# Mutating a minibinder against a bacterial SnoaL-like protein

The target was a bacterial SnoaL-like domain-containing protein.

Target sequence: MSNTPSAVDLLRRSLDTFLAKDMKAWTDLCADDVVAEFPFAPEGAPARIEGRGALFDYLRGYPDVIDVREIPAVRIYPTDDENVAIAEWSVKGGVVSNGNPYNMSYATFVTFRDGLIVNYREYWNPQVFLNALAGTNF

Starting minibinder: SRQQRIAELENELLALRFEMIGMPQRIKALRAGEDFPDVGSEEDRARAIKETAAALKRDNRRAAEVERELARLQ

In silico complex, binder last:
Amino acid sequence: MSNTPSAVDLLRRSLDTFLAKDMKAWTDLCADDVVAEFPFAPEGAPARIEGRGALFDYLRGYPDVIDVREIPAVRIYPTDDENVAIAEWSVKGGVVSNGNPYNMSYATFVTFRDGLIVNYREYWNPQVFLNALAGTNF
Amino acid sequence: SRQQRIAELENELLALRFEMIGMPQRIKALRAGEDFPDVGSEEDRARAIKETAAALKRDNRRAAEVERELARLQ
């Protein structure tokens, strides 16, 4: 059997970078031509981001605003495509500036190519984000 | 209607906050001299900082206005 990490293994490892708050390390797991998709993104927010650089620019400010302290739940599913895995996962934390709780759940579909993320489709509830950031001044 | 107004304001607030979430870090990174694709010169860098800071201030003001209006409607 190959020693190449499975899509499930790769996806699980990627979650460590979110807890480490190292968005550069996370985007280094992506192919240069990665496409990220956020189908529930509200109007005015990007529903699609193309390219590792653009994705890093989108994500880099996140840890200064949202302090993710735990990933209390993770369930990762293989699919009939060995290059695709799906995660149901959650984070627990708070908003840095005001301490409001931030508890978000995600459904994330990840496609790998040669061990790198090439597509990242993530569903999350925008209302959770809106409520957590109530009263925040950036 | 009141419900339509609330929904419109909530959507606007979400959009503003998504736009703003990366702006403080972008300003910090630009000031630290980090490379950006849209920044080819020190003149470009100074402009990017000024534009991002102005956008952030404008968006913070608008978000505060929207929150006050939402508070009055709810």
């Amino acid at each position: 059997m190959s020693n190449t990490p499975s899509a499930v293994d790769l996806l699980r490892r990627s979650l460590d970078t979110f807890l480490a708050k190292d968005m550069k390390a996370w985007t280094d797991l992506c192919a240069d031509d990665v496409v990220a998709e956020f189908p529930f993104a509200p109007e005015g927010a990007p529903a699609r981001i193309e390219g590792r650089g653009a994705l890093f620019d989108y994500l880099r400010g996140y840890p200064d605003v949202i302090d993710v302290r735990e990933i209390p739940a993770v369930r990762i599913y293989p699919t009939d495509d060995e290059n695709v895995a799906i995660a149901e996962w959650s984070v627990k934390g708070g908003v840095v500036s005001n301490g409001n709780p931030y508890n978000m759940s995600y459904a994330t579909f990840v496609t790998f190519r040669d061990g790198l993320i090439v597509n990242y489709r993530e569903y999350w509830n925008p209302q959770v984000f809106l409520n957590a950031l109530a009263g925040t001044n950036f | 209607s009141r419900q339509q107004r609330i929904a419109e304001l909530e959507n606007e607030l979400l959009a503003l906050r998504f736009e703003m979430i990366g702006m403080p870090q972008r300003i910090k990174a630009l000031r630290a001299g980090e490379d950006f694709p849209d920044v080819g010169s020190e003149e470009d860098r100074a402009r990017a900082i000024k534009e991002t800071a102005a956008a952030l201030k404008r968006d913070n003001r608008r978000a505060a206005e929207v929150e006050r209006e939402l508070a009055r409607l709810q």

All structures and effects on binding described here were computed predictions, not measurements.

## 1. Q25F

The first step examined Q25F in binder helix 1, where the glutamine lay against target R60 and G61. The mutation diminished predicted binding, and the starting design remained the current lead. The variant could not be placed on the target with confidence. A polar amide probably suited the neighborhood of a charged arginine better than a nonpolar ring did.

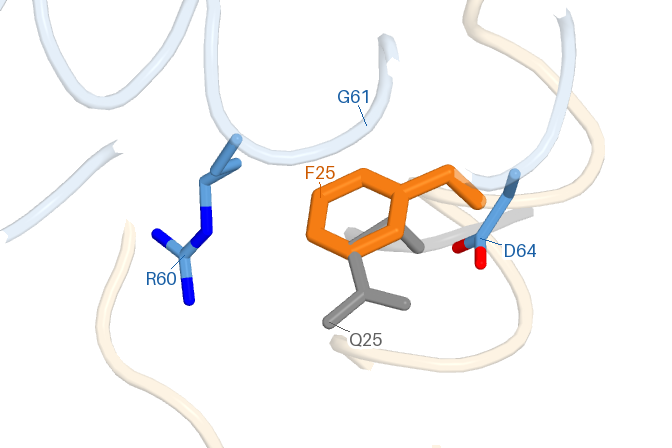
Q25F beside target R60, G61 and D64, with the old side chain in gray, the new one in orange and target residues in blue. The close-ups each come from a single predicted structure, whose polar contacts are dashed; the text goes by what most predictions agree on, which may be fewer bonds.

## 2. L14P

L14P replaced a helix 1 leucine that touched target P42, P126 and L130. Modelled binding by this variant trailed that of the current lead. No reliable complex emerged. Proline lacks the backbone NH needed for helical hydrogen bonding, so it may have distorted the helix while also removing nonpolar surface.

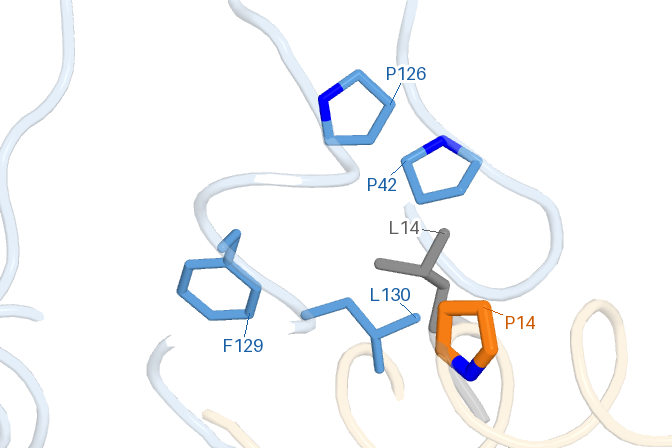
L14P with target P42, P126, F129 and L130.

## 3. P37L

P37L changed a proline in the binder's loop that had no consistent contact with the target. The variant was predicted to be affinity-enhancing and became the current lead.

L37 rested on target G53 and A54, and its backbone hydrogen-bonded to target D57. Elsewhere, the backbone of binder D35 gained a hydrogen bond to target R60, while binder A15 and F18 reached target E43 and P126, respectively. Binder E10 lost contact with target L130, and binder R17 with target F138. Leucine plausibly covered the helix surface left open by small glycine and alanine residues, and removing proline may have freed the loop to form backbone hydrogen bonds.

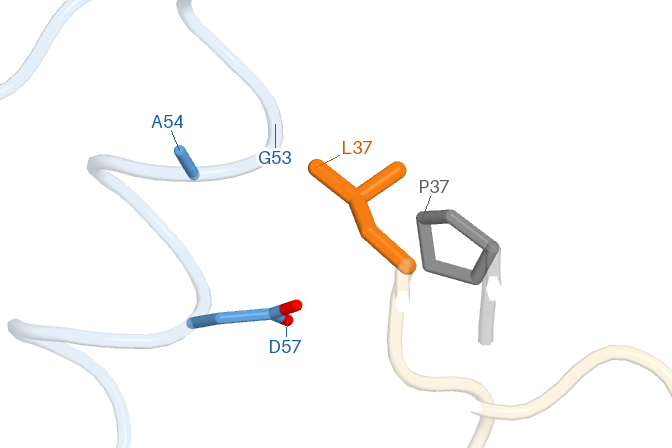
P37L with target G53, A54 and D57.

## 4. L14F

This step examined L14F in helix 1, where the leucine of the current lead touched only target L130. Computed binding was diminished. The phenylalanine kept that contact and added target Q127, so touching more of the target was not enough. A broad, rigid ring may have fitted this site less well than leucine's branched tip.

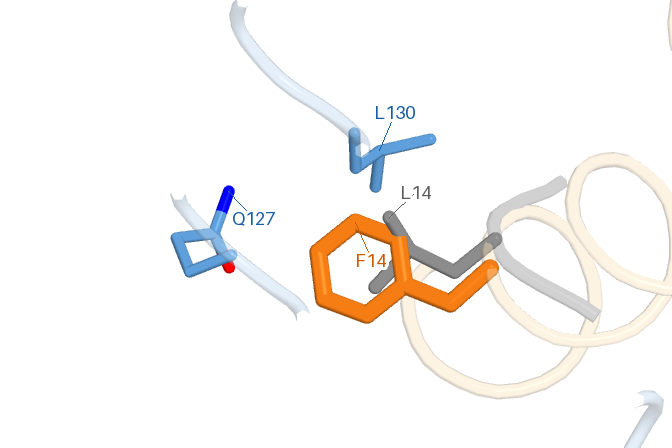
L14F with target Q127 and L130.

## 5. E34P

E34P replaced a loop glutamate that formed a salt bridge with target R60. Predicted binding fell far behind that of the current lead. The variant had no dependable binding geometry. Proline both removed the negative charge and restricted the backbone, and either effect could have disrupted the loop's hold on the target.

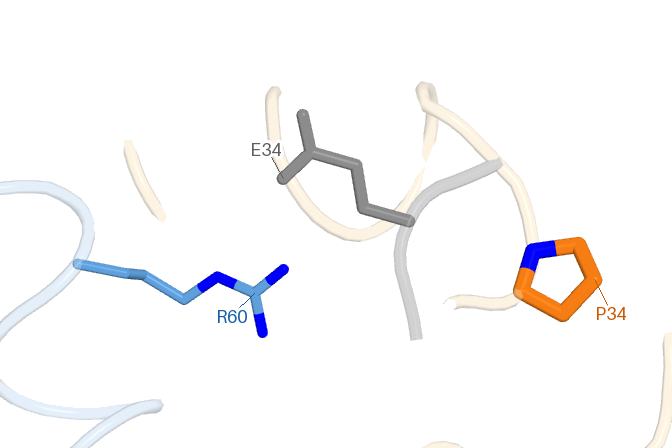
E34P near target R60, with the variant laid onto the earlier design's pose.

## 6. I21T

I21T altered a helix 1 isoleucine that sat against target V65 and F129. The variant was modelled as affinity-lowering. Threonine still touched target F129 but no longer reached V65. Being smaller and more polar, it probably left this hydrophobic site underfilled.

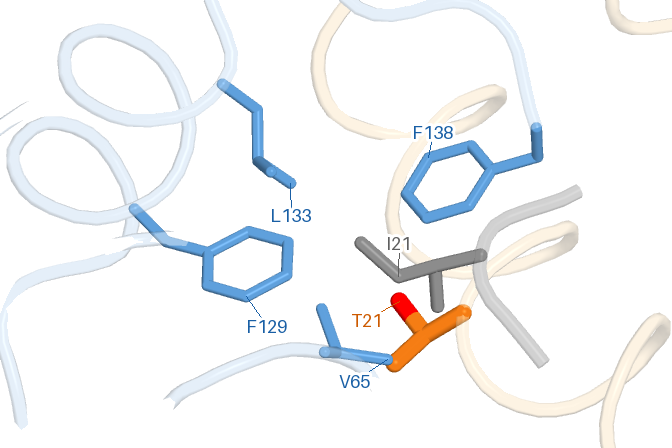
I21T with target V65, F129, L133 and F138.

## 7. L56W

Next came L56W in helix 2, where the leucine leaned on target F138. The mutation was predicted to weaken binding.

Tryptophan still touched target F138, and binder R17 gained contacts with target L130 and F138. However, binder P24 parted from target F138, and binder R17 and N60 lost their hydrogen bonds to the target backbone at T136 and F138, respectively. The bulky indole may have shifted this target loop away from its other partners.

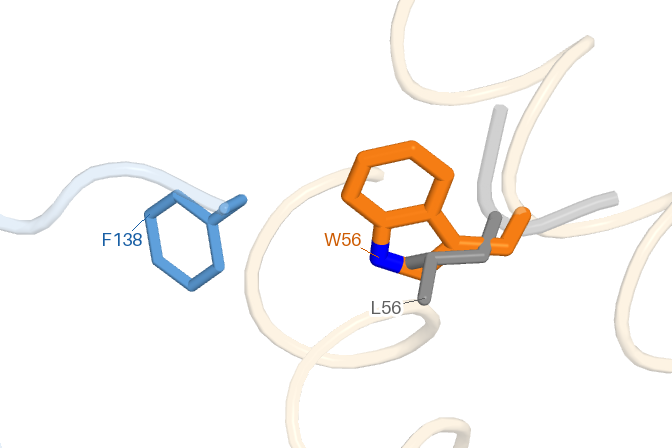
L56W with target F138.

## 8. L37W

L37W replaced the loop leucine that covered target G53 and A54 and made a backbone hydrogen bond to target D57. Computed binding trailed that of the current lead by a wide margin. The binder's placement became uncertain. Tryptophan's fused rings were perhaps too large for the loop to stay close to the target helix.

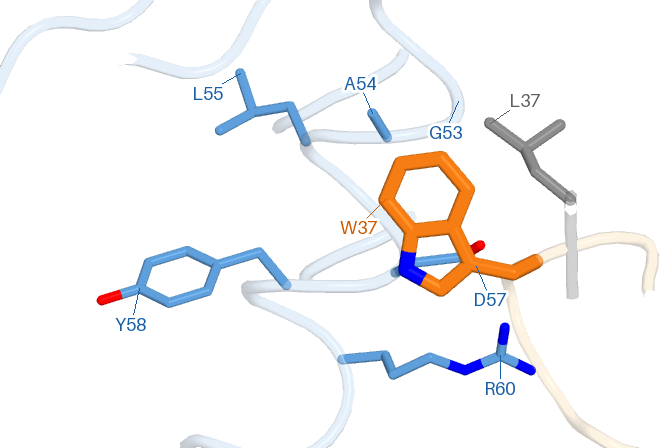
L37W laid onto the earlier design's pose, near target residues including G53, A54, D57 and Y58.

## 9. F36R

F36R changed a loop phenylalanine that lay along target D57 and R60. The variant was predicted to be strongly affinity-lowering. No well-defined complex was obtained. Although arginine could in principle pair with target D57, it also brought positive charge near target R60 and removed a flat aromatic surface, both plausible costs.

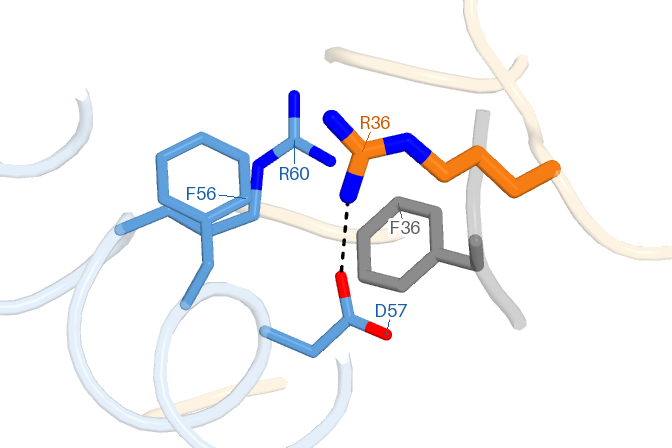
F36R with target F56, D57 and R60.

## 10. I21F

This step examined I21F, at the helix 1 isoleucine touching target V65 and F129. Predicted binding was enhanced, and the variant, carrying P37L and I21F, became the current lead.

Phenylalanine kept those contacts and added target Y62, although binder R17 lost its hydrogen bond to the backbone of target T136. The larger nonpolar ring probably filled the space between the target's aromatic side chains more completely, consistent with the earlier result for threonine.

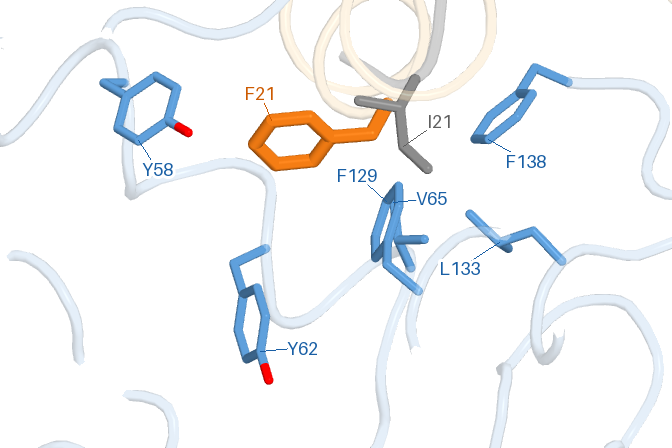
I21F among target residues including Y62, V65 and F129.

## 11. F21Y

F21Y added a hydroxyl to the helix 1 ring that contacted target Y62, V65 and F129. Modelled binding fell short of that of the current lead. Tyrosine retained these neighbors and also reached target Y58 and F138, while binder N60 lost a hydrogen bond to target N137. The cost of burying a hydroxyl in largely nonpolar surroundings may have outweighed the added contact.

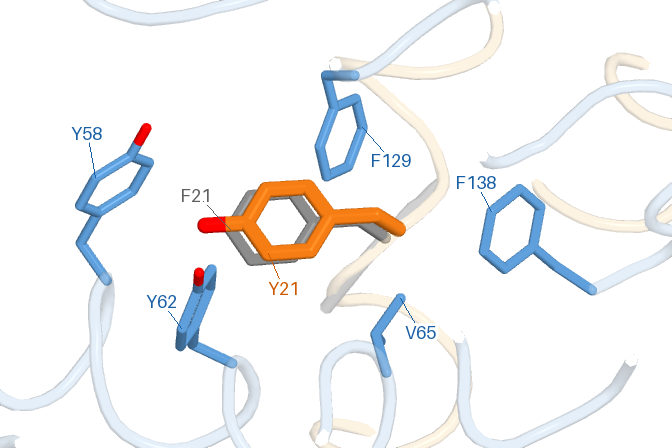
F21Y with target Y58, Y62, V65, F129 and F138.

## 12. L14V

L14V shortened the helix 1 leucine, which in the current lead touched target P42, P126 and L130. The variant was computed to be affinity-lowering. Valine kept target P42 and L130 but missed P126, and binder N60 no longer rested against target N137. Valine's shorter reach and weaker preference for helices offered likely explanations.

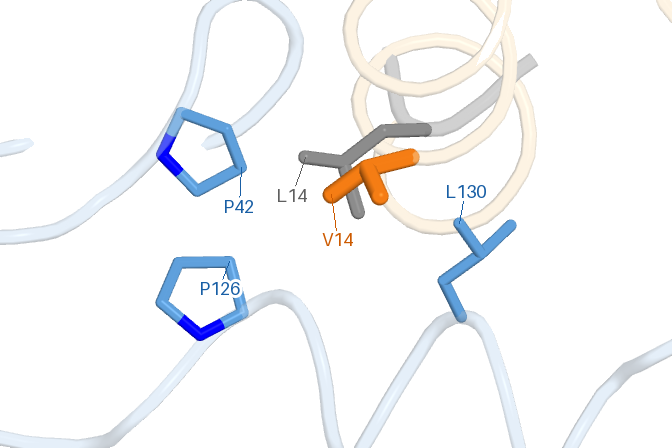
L14V with target P42, P126 and L130.

## 13. E19R

Here the mutation was E19R, a charge reversal at a helix 1 position that only grazed target G44. Predicted binding was essentially unaffected, and the current lead was kept. Arginine made similarly faint contact with target G44, suggesting that the position was too peripheral for its charge to matter much.

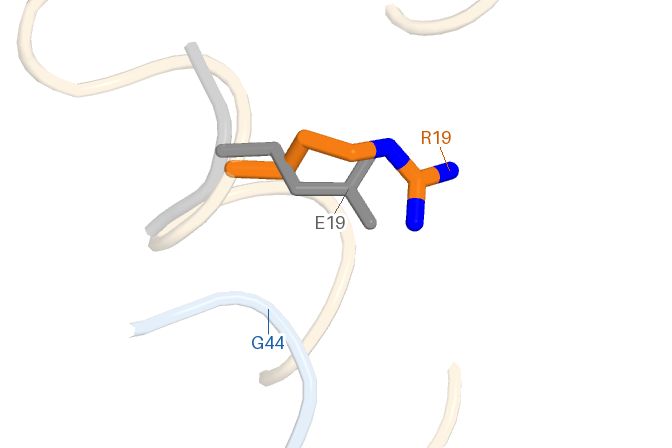
E19R with target G44.

## 14. F21D

F21D put aspartate in place of the helix 1 phenylalanine nestled among target Y62, V65 and F129. Expected binding dropped far below that of the current lead. No trustworthy bound arrangement was found. Aspartate probably left the site largely empty while introducing a charge that would be costly to remove from water.

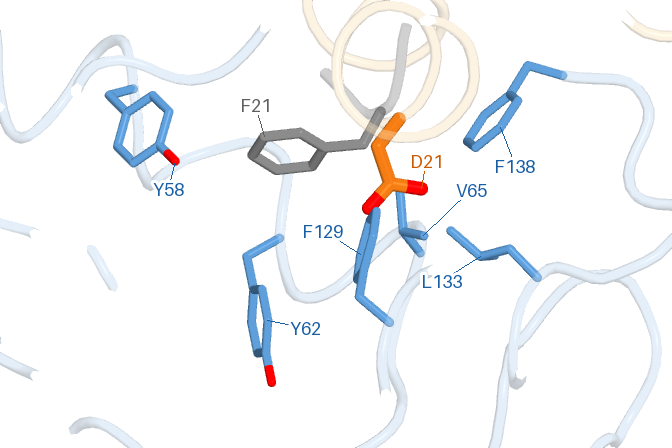
F21D laid onto the earlier design's pose, among target residues including Y62, V65 and F129.

## 15. L37Y

L37Y exchanged the loop leucine that touched target G53 and A54 and hydrogen-bonded through its backbone to target D57. The prediction marked this variant as affinity-lowering. Tyrosine preserved all of those interactions, while binder F18 gained contact with target Y58 and binder N60 lost contact with target N137. These changes did not clearly explain the result, though together with L37W it suggested that large aromatics suited the site less well than leucine.

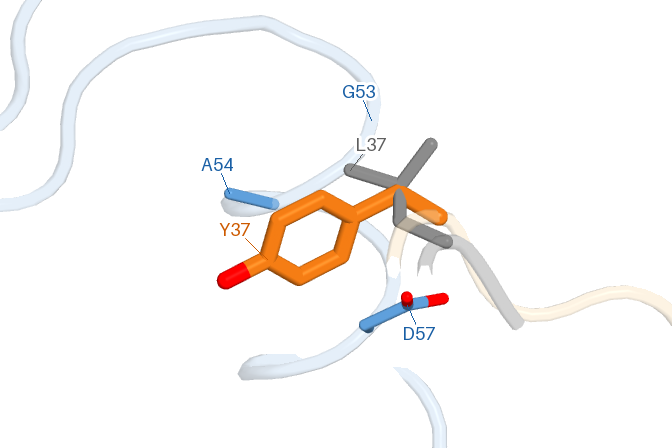
L37Y with target G53, A54 and D57.

## 16. R17L

This step examined R17L in helix 1. The arginine lay against target L130, L133, A134 and F138 and hydrogen-bonded to the target backbone at L130 and L133. The mutation enhanced modelled binding, and the variant became the current lead.

L17 touched only target L133. Nearby, binder L14 gained target F129, binder F18 traded target P42 for P46 and Y58, and binder A15 lost target E43. Leucine may have avoided the cost of partly burying a charge and let the helix settle against the hydrophobic surface, outweighing the lost hydrogen bonds.

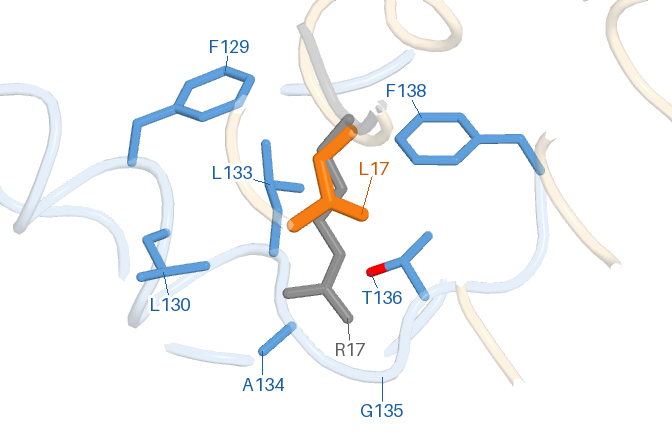
R17L with target residues including L130, L133, A134 and F138.

## The resulting design

The best design combined P37L, I21F and R17L. Its interface was modelled with confidence, and its predicted binding was far better than that of the starting design.

Final sequence: SRQQRIAELENELLALLFEMFGMPQRIKALRAGEDFLDVGSEEDRARAIKETAAALKRDNRRAAEVERELARLQ

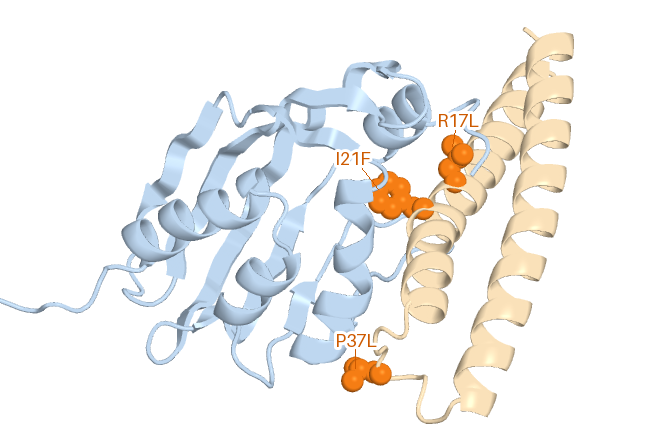
The whole final complex, with the target in pale blue, the binder in pale orange and the side chains changed by R17L, I21F and P37L as orange spheres.

## What the predictions favored

The predictions favored a hydrophobic face on binder helix 1, formed by L14, L17, F18 and F21, against the target patch around Y62, V65, F129, L130 and L133. Binder position 21 did best with a nonpolar aromatic ring, and leucine beat arginine at 17. At 14, leucine outperformed valine, phenylalanine and proline. Peripheral position 19 tolerated either charge.

Along the target helix from G53 to D64, the preferred binder chemistry was mixed: polar Q25, acidic E34 paired with target R60, aromatic F36 and aliphatic L37, supported by hydrogen bonds from the loop backbone. Binder K28 also formed a salt bridge with target D64. Binder M20, P24, L56 and N60 surrounded target F138, and binder N60 and E67 hydrogen-bonded to the backbone of that target loop. The roles of unmutated binder residues, including F18, K28 and N60, rested on modelled contacts alone.

The predictions argued against proline at binder positions 14 and 34, polar or charged groups at 21, phenylalanine at 25, arginine at 36, and bulky aromatics at 37 and 56. Overall, they favored side chains matched to each site in size and polarity over those that simply touched more of the target.